Designing a nanobody against a DUF982 protein

How does a binder grip a mostly helical surface where small alanines and greasy side chains lie among charged lysines, arginines and acids? It has to cover the nonpolar parts without stranding a charge away from water or a partner. That is the problem posed by this site on a DUF982 domain-containing protein from Mesorhizobium. All structures and changes in binding described here come from computation, not from measurement.

The target sequence: MGAFSPLQIRLLDDKSISVSSICEAEQALLGQWPNKRAAVHRDACRLIAAAKDGTCNPAIAFAAFKAAAIEQRLLQPTSKSSALRMLNNVTKDLEA

The starting nanobody: EVQLVESGGGLVQAGGSLRLSCVASGIDVEDHDMAWYRQPPGNERDWVATIIDEFTFYADSVKGRFTVSRDNAKNTLYLQMNSLEPEDTATYYCWDVDNDIWGQGTLVTVSS

Co-folded model of the target and the binder:
Amino acid sequence: MGAFSPLQIRLLDDKSISVSSICEAEQALLGQWPNKRAAVHRDACRLIAAAKDGTCNPAIAFAAFKAAAIEQRLLQPTSKSSALRMLNNVTKDLEA
Amino acid sequence: EVQLVESGGGLVQAGGSLRLSCVASGIDVEDHDMAWYRQPPGNERDWVATIIDEFTFYADSVKGRFTVSRDNAKNTLYLQMNSLEPEDTATYYCWDVDNDIWGQGTLVTVSS
Repeated sequence: MGAFSPLQIRLLDDKSISVSSICEAEQALLGQWPNKRAAVHRDACRLIAAAKDGTCNPAIAFAAFKAAAIEQRLLQPTSKSSALRMLNNVTKDLEA
Repeated sequence: EVQLVESGGGLVQAGGSLRLSCVASGIDVEDHDMAWYRQPPGNERDWVATIIDEFTFYADSVKGRFTVSRDNAKNTLYLQMNSLEPEDTATYYCWDVDNDIWGQGTLVTVSS
């Protein structure tokens, strides 16, 4: 199911979601985005739908989704240091 | 400690070209998703381009004129800007998407 490193996305309705699959990206694209007319949002929708149908490389589709989230400033920082902390000094997550 | 240092900005005539550099330390640029943003004088930061693995994505206003790339040996992200227009005048920032780290910016001024 989750074939990709999770993205933390905050939509306009303050709904925070974790996206790590084509299906989850599709559902996120239906949410409250600031500008659904932006070219990168429309391209992400097209490529995600094509990947779901097996006609597009999922890696490209997921990258397009991430680029759309970046363009509209919806992407929350993913904690790479959390993973390192868990490996080195495991007892506490970076959940705030 | 992650640092990003932009350079290569300056004054250029419309129709000209510039290549911006973003030299990174504390990360390997090939392993991180990276982006370029710009802030025109008196305006908000606007997205310019994103590079994820080998895939590149561009704002409509710069598509076909700007190219983002990496030089992994120099640990540097580039933005090649061609056919520059006065509307491209801005401070340009590179951004490490994964760490949420920005550079100090480099000013590009395009004169008519």

Numbering is sequential along each chain, with no antibody scheme. At the start, the binder's CDR2 residues I52, F55 and F57 cover the target's helix from A59 to A67. Binder W95 and V97 in CDR3 lie against target I70, while binder D33 and D98 form salt bridges with target K66. Each trial makes substitutions in the reference, the best binder so far, and is compared with it.

What happens when I52V, F57L and V97I are made together? The variant is expected to be a weaker binder, and the reference stays. Beforehand, I52 rests on target A63 and K66, F57 on target A63, A64 and A67, and V97 on target I70. The variant cannot be placed reliably, so its contacts are unknown. Shrinking two CDR2 side chains may leave the alanines poorly covered, but no substitution can be singled out.

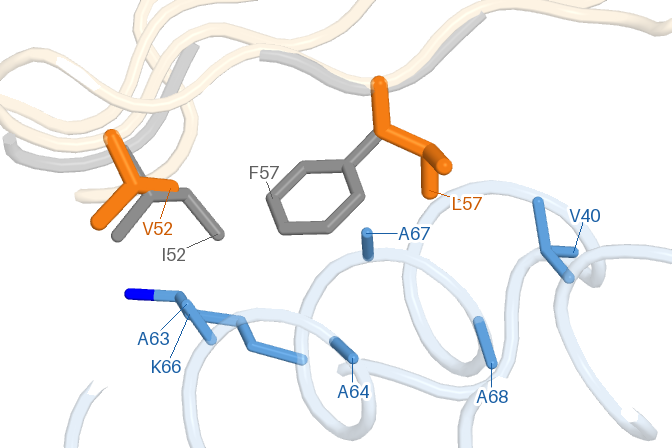
F57L and I52V on the earlier pose near target A63, A64, K66 and A67, with old side chains gray, new ones orange and target residues blue. Here and below, any dashes link polar atoms that lie close in one sampled model; the text follows the consensus of the predictions, so the two can differ.

How does F55V fare with D98S? Computed binding goes down sharply, and the pair is dropped. In the reference, F55 covers target A59, I60 and A63, and D98 pairs with target K66. The variant has no dependable pose. Valine has much less reach than phenylalanine and serine has no charge, so either change could be responsible.

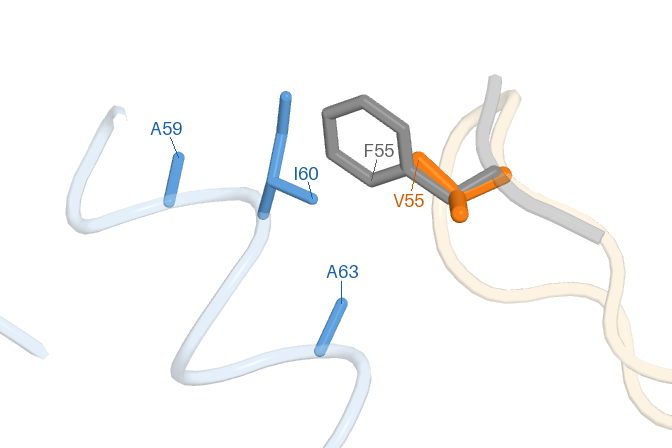
F55V laid onto the earlier pose, with target A59, I60 and A63.

What does reversing a charge with D98R do? It is predicted to be harmless, with no real gain, so the reference is unchanged. The salt bridge to target K66 disappears, the arginine only grazes target R85, and binder I52 adds contact with target A67. The bridge from position 98 therefore looks dispensable, perhaps because binder D33 also pairs with that lysine.

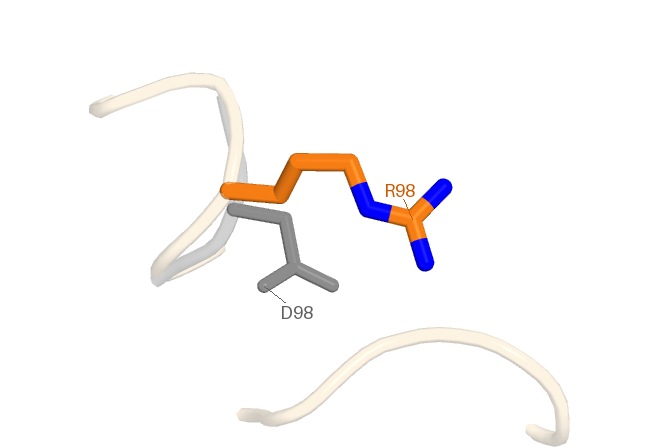
D98R, with the old binder laid onto the new pose and no target residue close enough to draw.

What about N99Y, next along CDR3? It is predicted to improve binding, and the variant becomes the reference. The asparagine has no lasting contact, whereas the tyrosine lies against target K80 and L84. Its ring probably adds nonpolar contact with the leucine and the carbon chain of the lysine, extending the interface along another helical stretch.

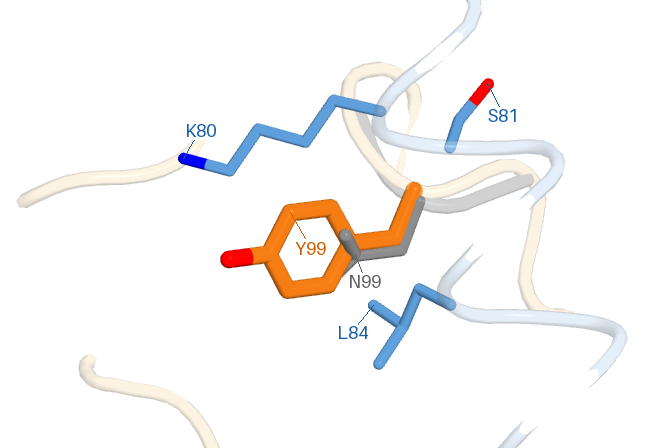
N99Y, with the old binder laid onto the new pose beside target K80, S81 and L84.

How do D33E and F55Q work together? They come out far behind in the prediction and are not kept. D33 starts out paired with target K66, and F55 lies on target A59, I60 and A63, but no trustworthy arrangement emerges for the variant. Polar glutamine seems a poor match for that greasy patch, although the longer acid at 33 could also upset the fit.

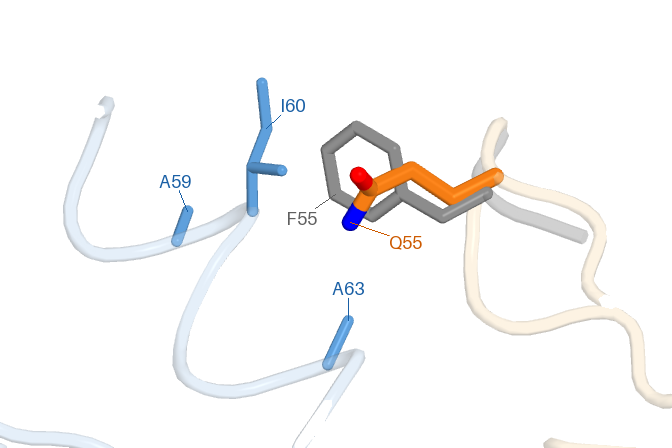
F55Q beside target A59, I60 and A63.

Does removing a hydroxyl with Y58F matter? Computed binding stays about level, and the reference keeps its tyrosine. Y58 only brushes target V40, and the phenylalanine makes no persistent contact. The position appears to lie at the margin of the interface.

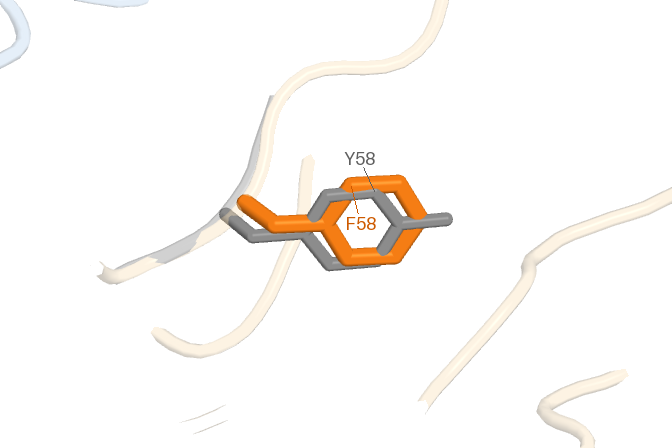
Y58F, with no target residue near enough to be drawn.

And if Y58F is combined with D33L? The combination is predicted to impair binding and is set aside. Position 58 again gives up its faint touch on target V40. The leucine at 33 contacts target I70 in place of the salt bridge to target K66. Binder D98 also loses its bridge to that lysine, and binder F55 slips off target A59. Since Y58F alone changes little, D33L is the likely cause: new nonpolar contact apparently cannot make up for leaving K66 without these acids.

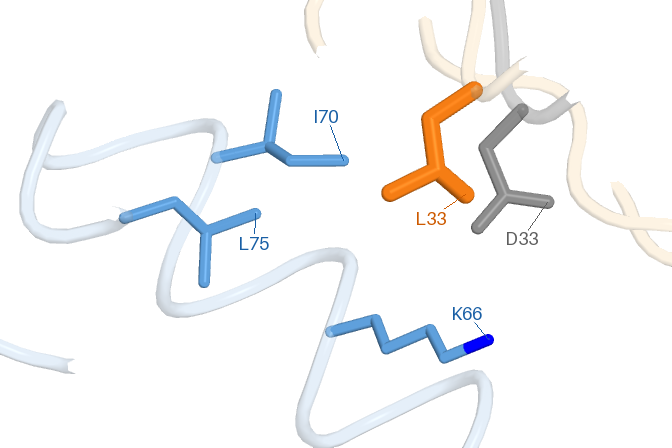
D33L with target K66, I70 and L75.

What comes of T50I, I52L and F57W in CDR2? This variant is expected to be a much weaker binder, so the reference stands. Threonine 50 hardly reaches target I70, while isoleucine sits against both A67 and I70. L52 adds target A67 to its old partners, and W57 adds target V40. Elsewhere, binder E1 meets target K92 and binder F55 loses target A59. These mostly added contacts do not explain the result, though crowding over the helix is possible.

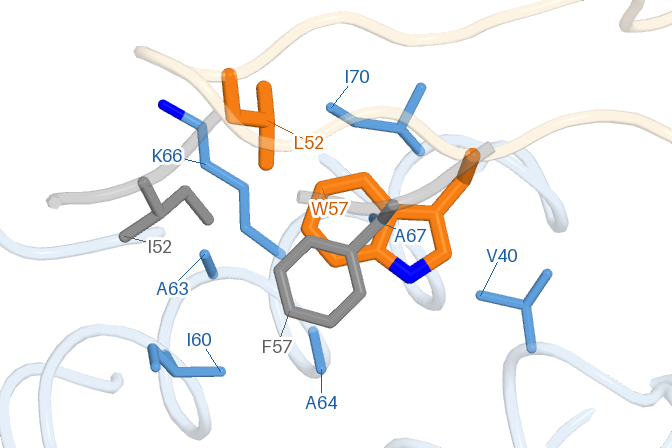
F57W and I52L among target V40, I60, A63, A64, K66, A67 and I70.

How does T50L do alongside F55W? The pair comes out ahead in the prediction and forms the new reference. Leucine replaces the threonine's glancing contact with packing against target A67 and I70. The tryptophan keeps target A59 and I60 but lets go of A63. In the binder's framework, W47 gains target I70, while Y37 loses its hydrogen bond to that residue's backbone. Better nonpolar coverage of the helix is a plausible reason, but the credit cannot be divided between the substitutions.

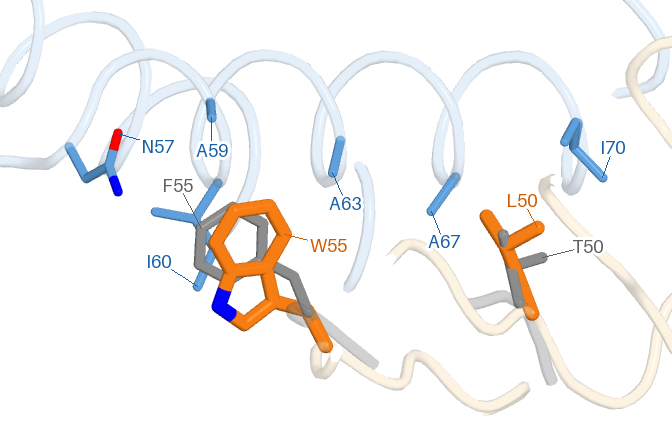
F55W and T50L with target N57, A59, I60, A63, A67 and I70.

What follows from putting an acid in CDR3 with V97E? Computed binding goes up, and the glutamate is carried forward. The valine sits on target I70, whereas the glutamate lies along target K66 and forms a salt bridge with it. Binder D98 gives up its own bridge, and binder Y37 and W47 lose contact with target I70 and V40, respectively. Position 97 seems the better place from which to meet the lysine, offering both packing and charge pairing.

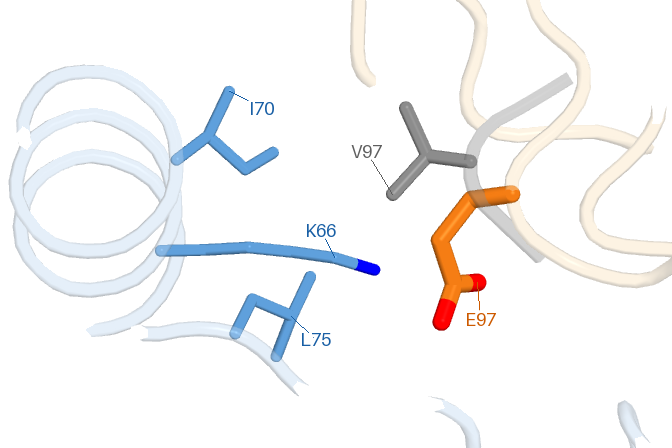
V97E near target K66, I70 and L75.

What is the effect of L50F, F57K and Y99S together? They are predicted to be very harmful and are discarded. In the reference, L50 contacts target A67 and I70, F57 covers target A63, A64 and A67, and Y99 rests on target L84. The variant's placement is too uncertain to read. Extra bulk at 50, a charge over the alanines and the missing ring at 99 could each contribute.

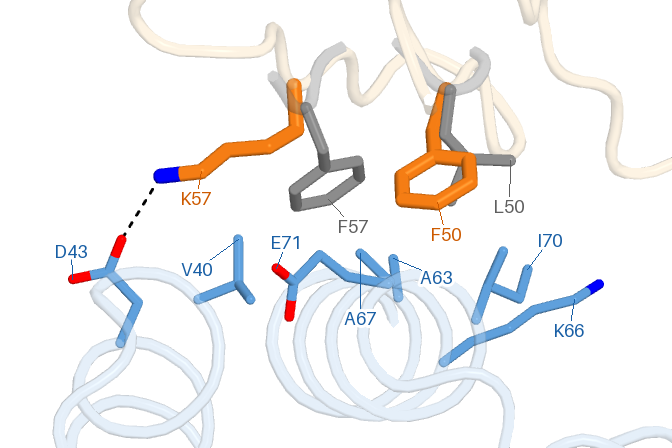
F57K and L50F with target V40, D43, A63, K66, A67, I70 and E71.

What if D100N neutralizes a CDR3 acid? The prediction shows essentially no change, and D100 stays. Its salt bridge to target R85 gives way to a light touch on target P77. Binder V2 loses a backbone hydrogen bond to target N88, while binder E97 gains contact with target L75. The bridge may be worth little, or the new packing may offset its loss.

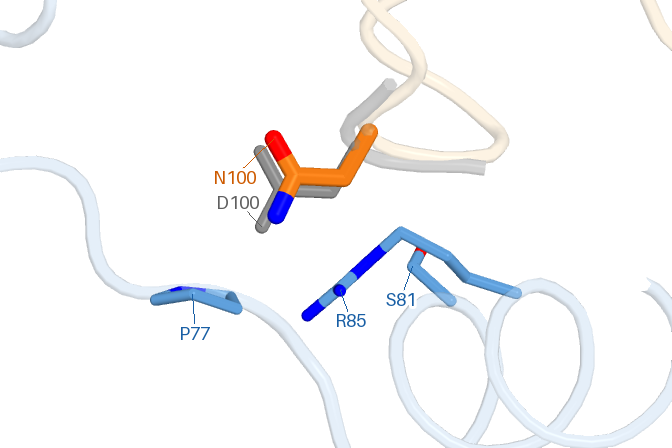
D100N beside target P77, S81 and R85.

Where do H32E, I52V and D98N lead? Together they are predicted to be helpful, and all three enter the reference. Position 32 has no stable contact before or after. V52 keeps target A63 but leaves K66, which binder L50 now touches. N98 skims target S81 and L84 as the aspartate does, and K80 as well. Binder E1 and I101 lose contact with target K92 and R85, respectively. These shifts do not clearly explain the gain, but they show that I52V, part of an earlier setback, is tolerated here.

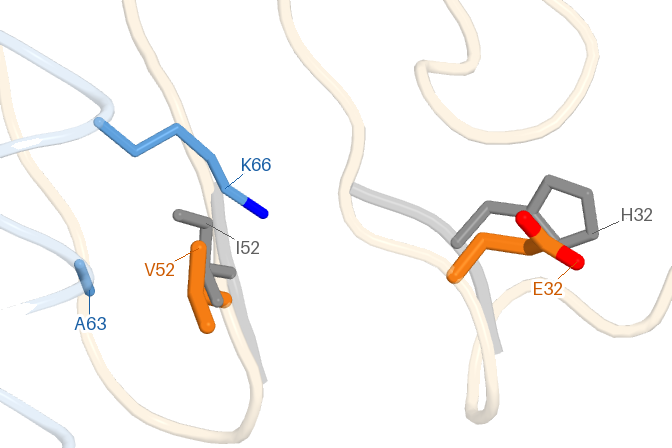
I52V and H32E, with target A63 and K66.

How does F57L fare when paired with D100I? It is predicted to impair binding severely, and neither substitution is retained. The reference has F57 on target A63, A64 and A67 and D100 bridged to target R85, while the variant yields no reliable model of the complex. The earlier tolerance of D100N points suspicion at the lost ring, although isoleucine at 100 could bring problems of its own.

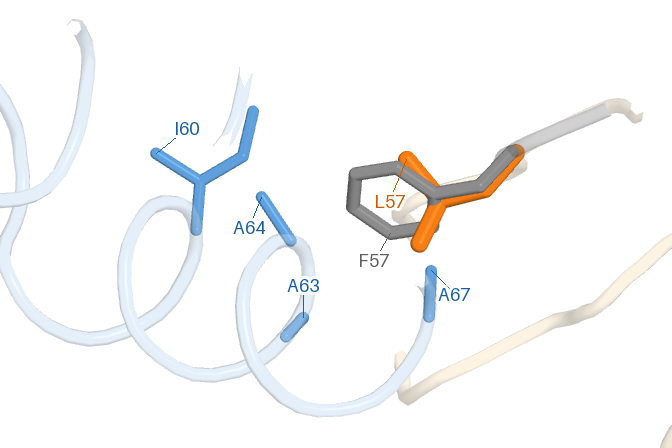
F57L laid onto the earlier pose, with target I60, A63, A64 and A67.

What does restoring valine with E97V do? It comes out behind in the prediction, so the glutamate remains. The packing and salt bridge with target K66 are exchanged for contact with target I70 and a backbone hydrogen bond to target R85. Binder E44 also stops packing against target R73. This agrees with the forward substitution and supports the inference that position 97 is better spent on the lysine.

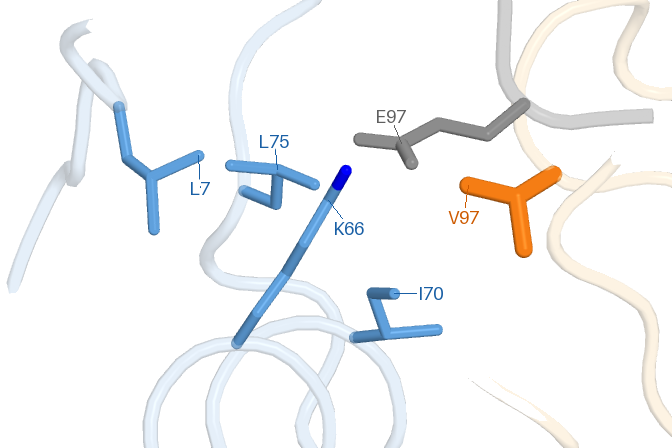
E97V with target L7, K66, I70 and L75.

How does a smaller aromatic, W95Y, perform? Computed binding goes down, and the reference keeps its tryptophan. W95 lies against target I70, but the tyrosine holds no steady contact, and a new touch between binder E1 and target K92 does not compensate. The larger indole ring is probably needed to reach the isoleucine.

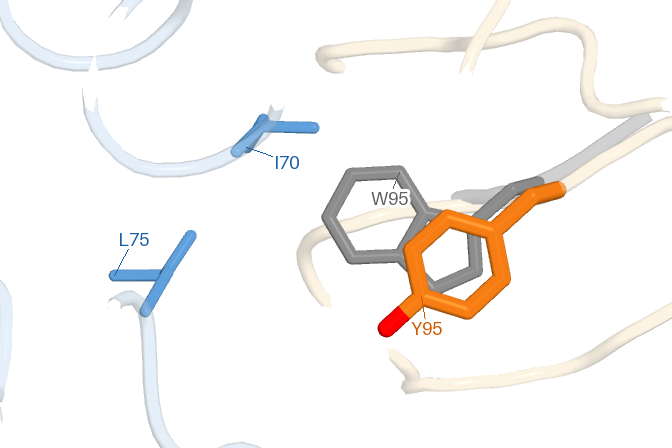
W95Y near target I70 and L75.

Which design is best overall? It is the reference carrying H32E, T50L, I52V, F55W, V97E, D98N and N99Y. It is expected to be a much stronger binder than the start, and its interface is modelled with confidence.

Its sequence: EVQLVESGGGLVQAGGSLRLSCVASGIDVEDEDMAWYRQPPGNERDWVALIVDEWTFYADSVKGRFTVSRDNAKNTLYLQMNSLEPEDTATYYCWDENYDIWGQGTLVTVSS

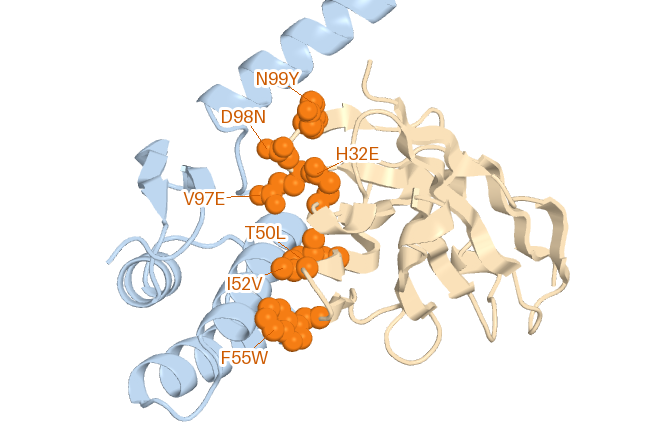
The whole final complex, with the target pale blue, the binder pale orange and side chains that differ from the start as orange spheres.

What does this target want from a binder? The predictions favor nonpolar cover along the target's helix from A59 to I70. The binder supplies W55 over A59 and I60, V52 on A63, F57 across A63, A64 and A67, L50 on A67 and I70, and W47 and W95 against I70. They also favor acids at binder positions 33 and 97 for target K66, and tyrosine at 99 for target L84. The framework's E44, R45 and D46 engage target R73 in the model but are untested, while binder positions 58, 98 and 100 each tolerate a single substitution.

The predictions argue against trading the acids at 33 or 97 for nonpolar side chains, and against shrinking W95. Every variant that replaces F57, or puts a small or polar residue at 55, also falls behind, though always in company with other substitutions. Added contacts alone are no guarantee of better predicted binding.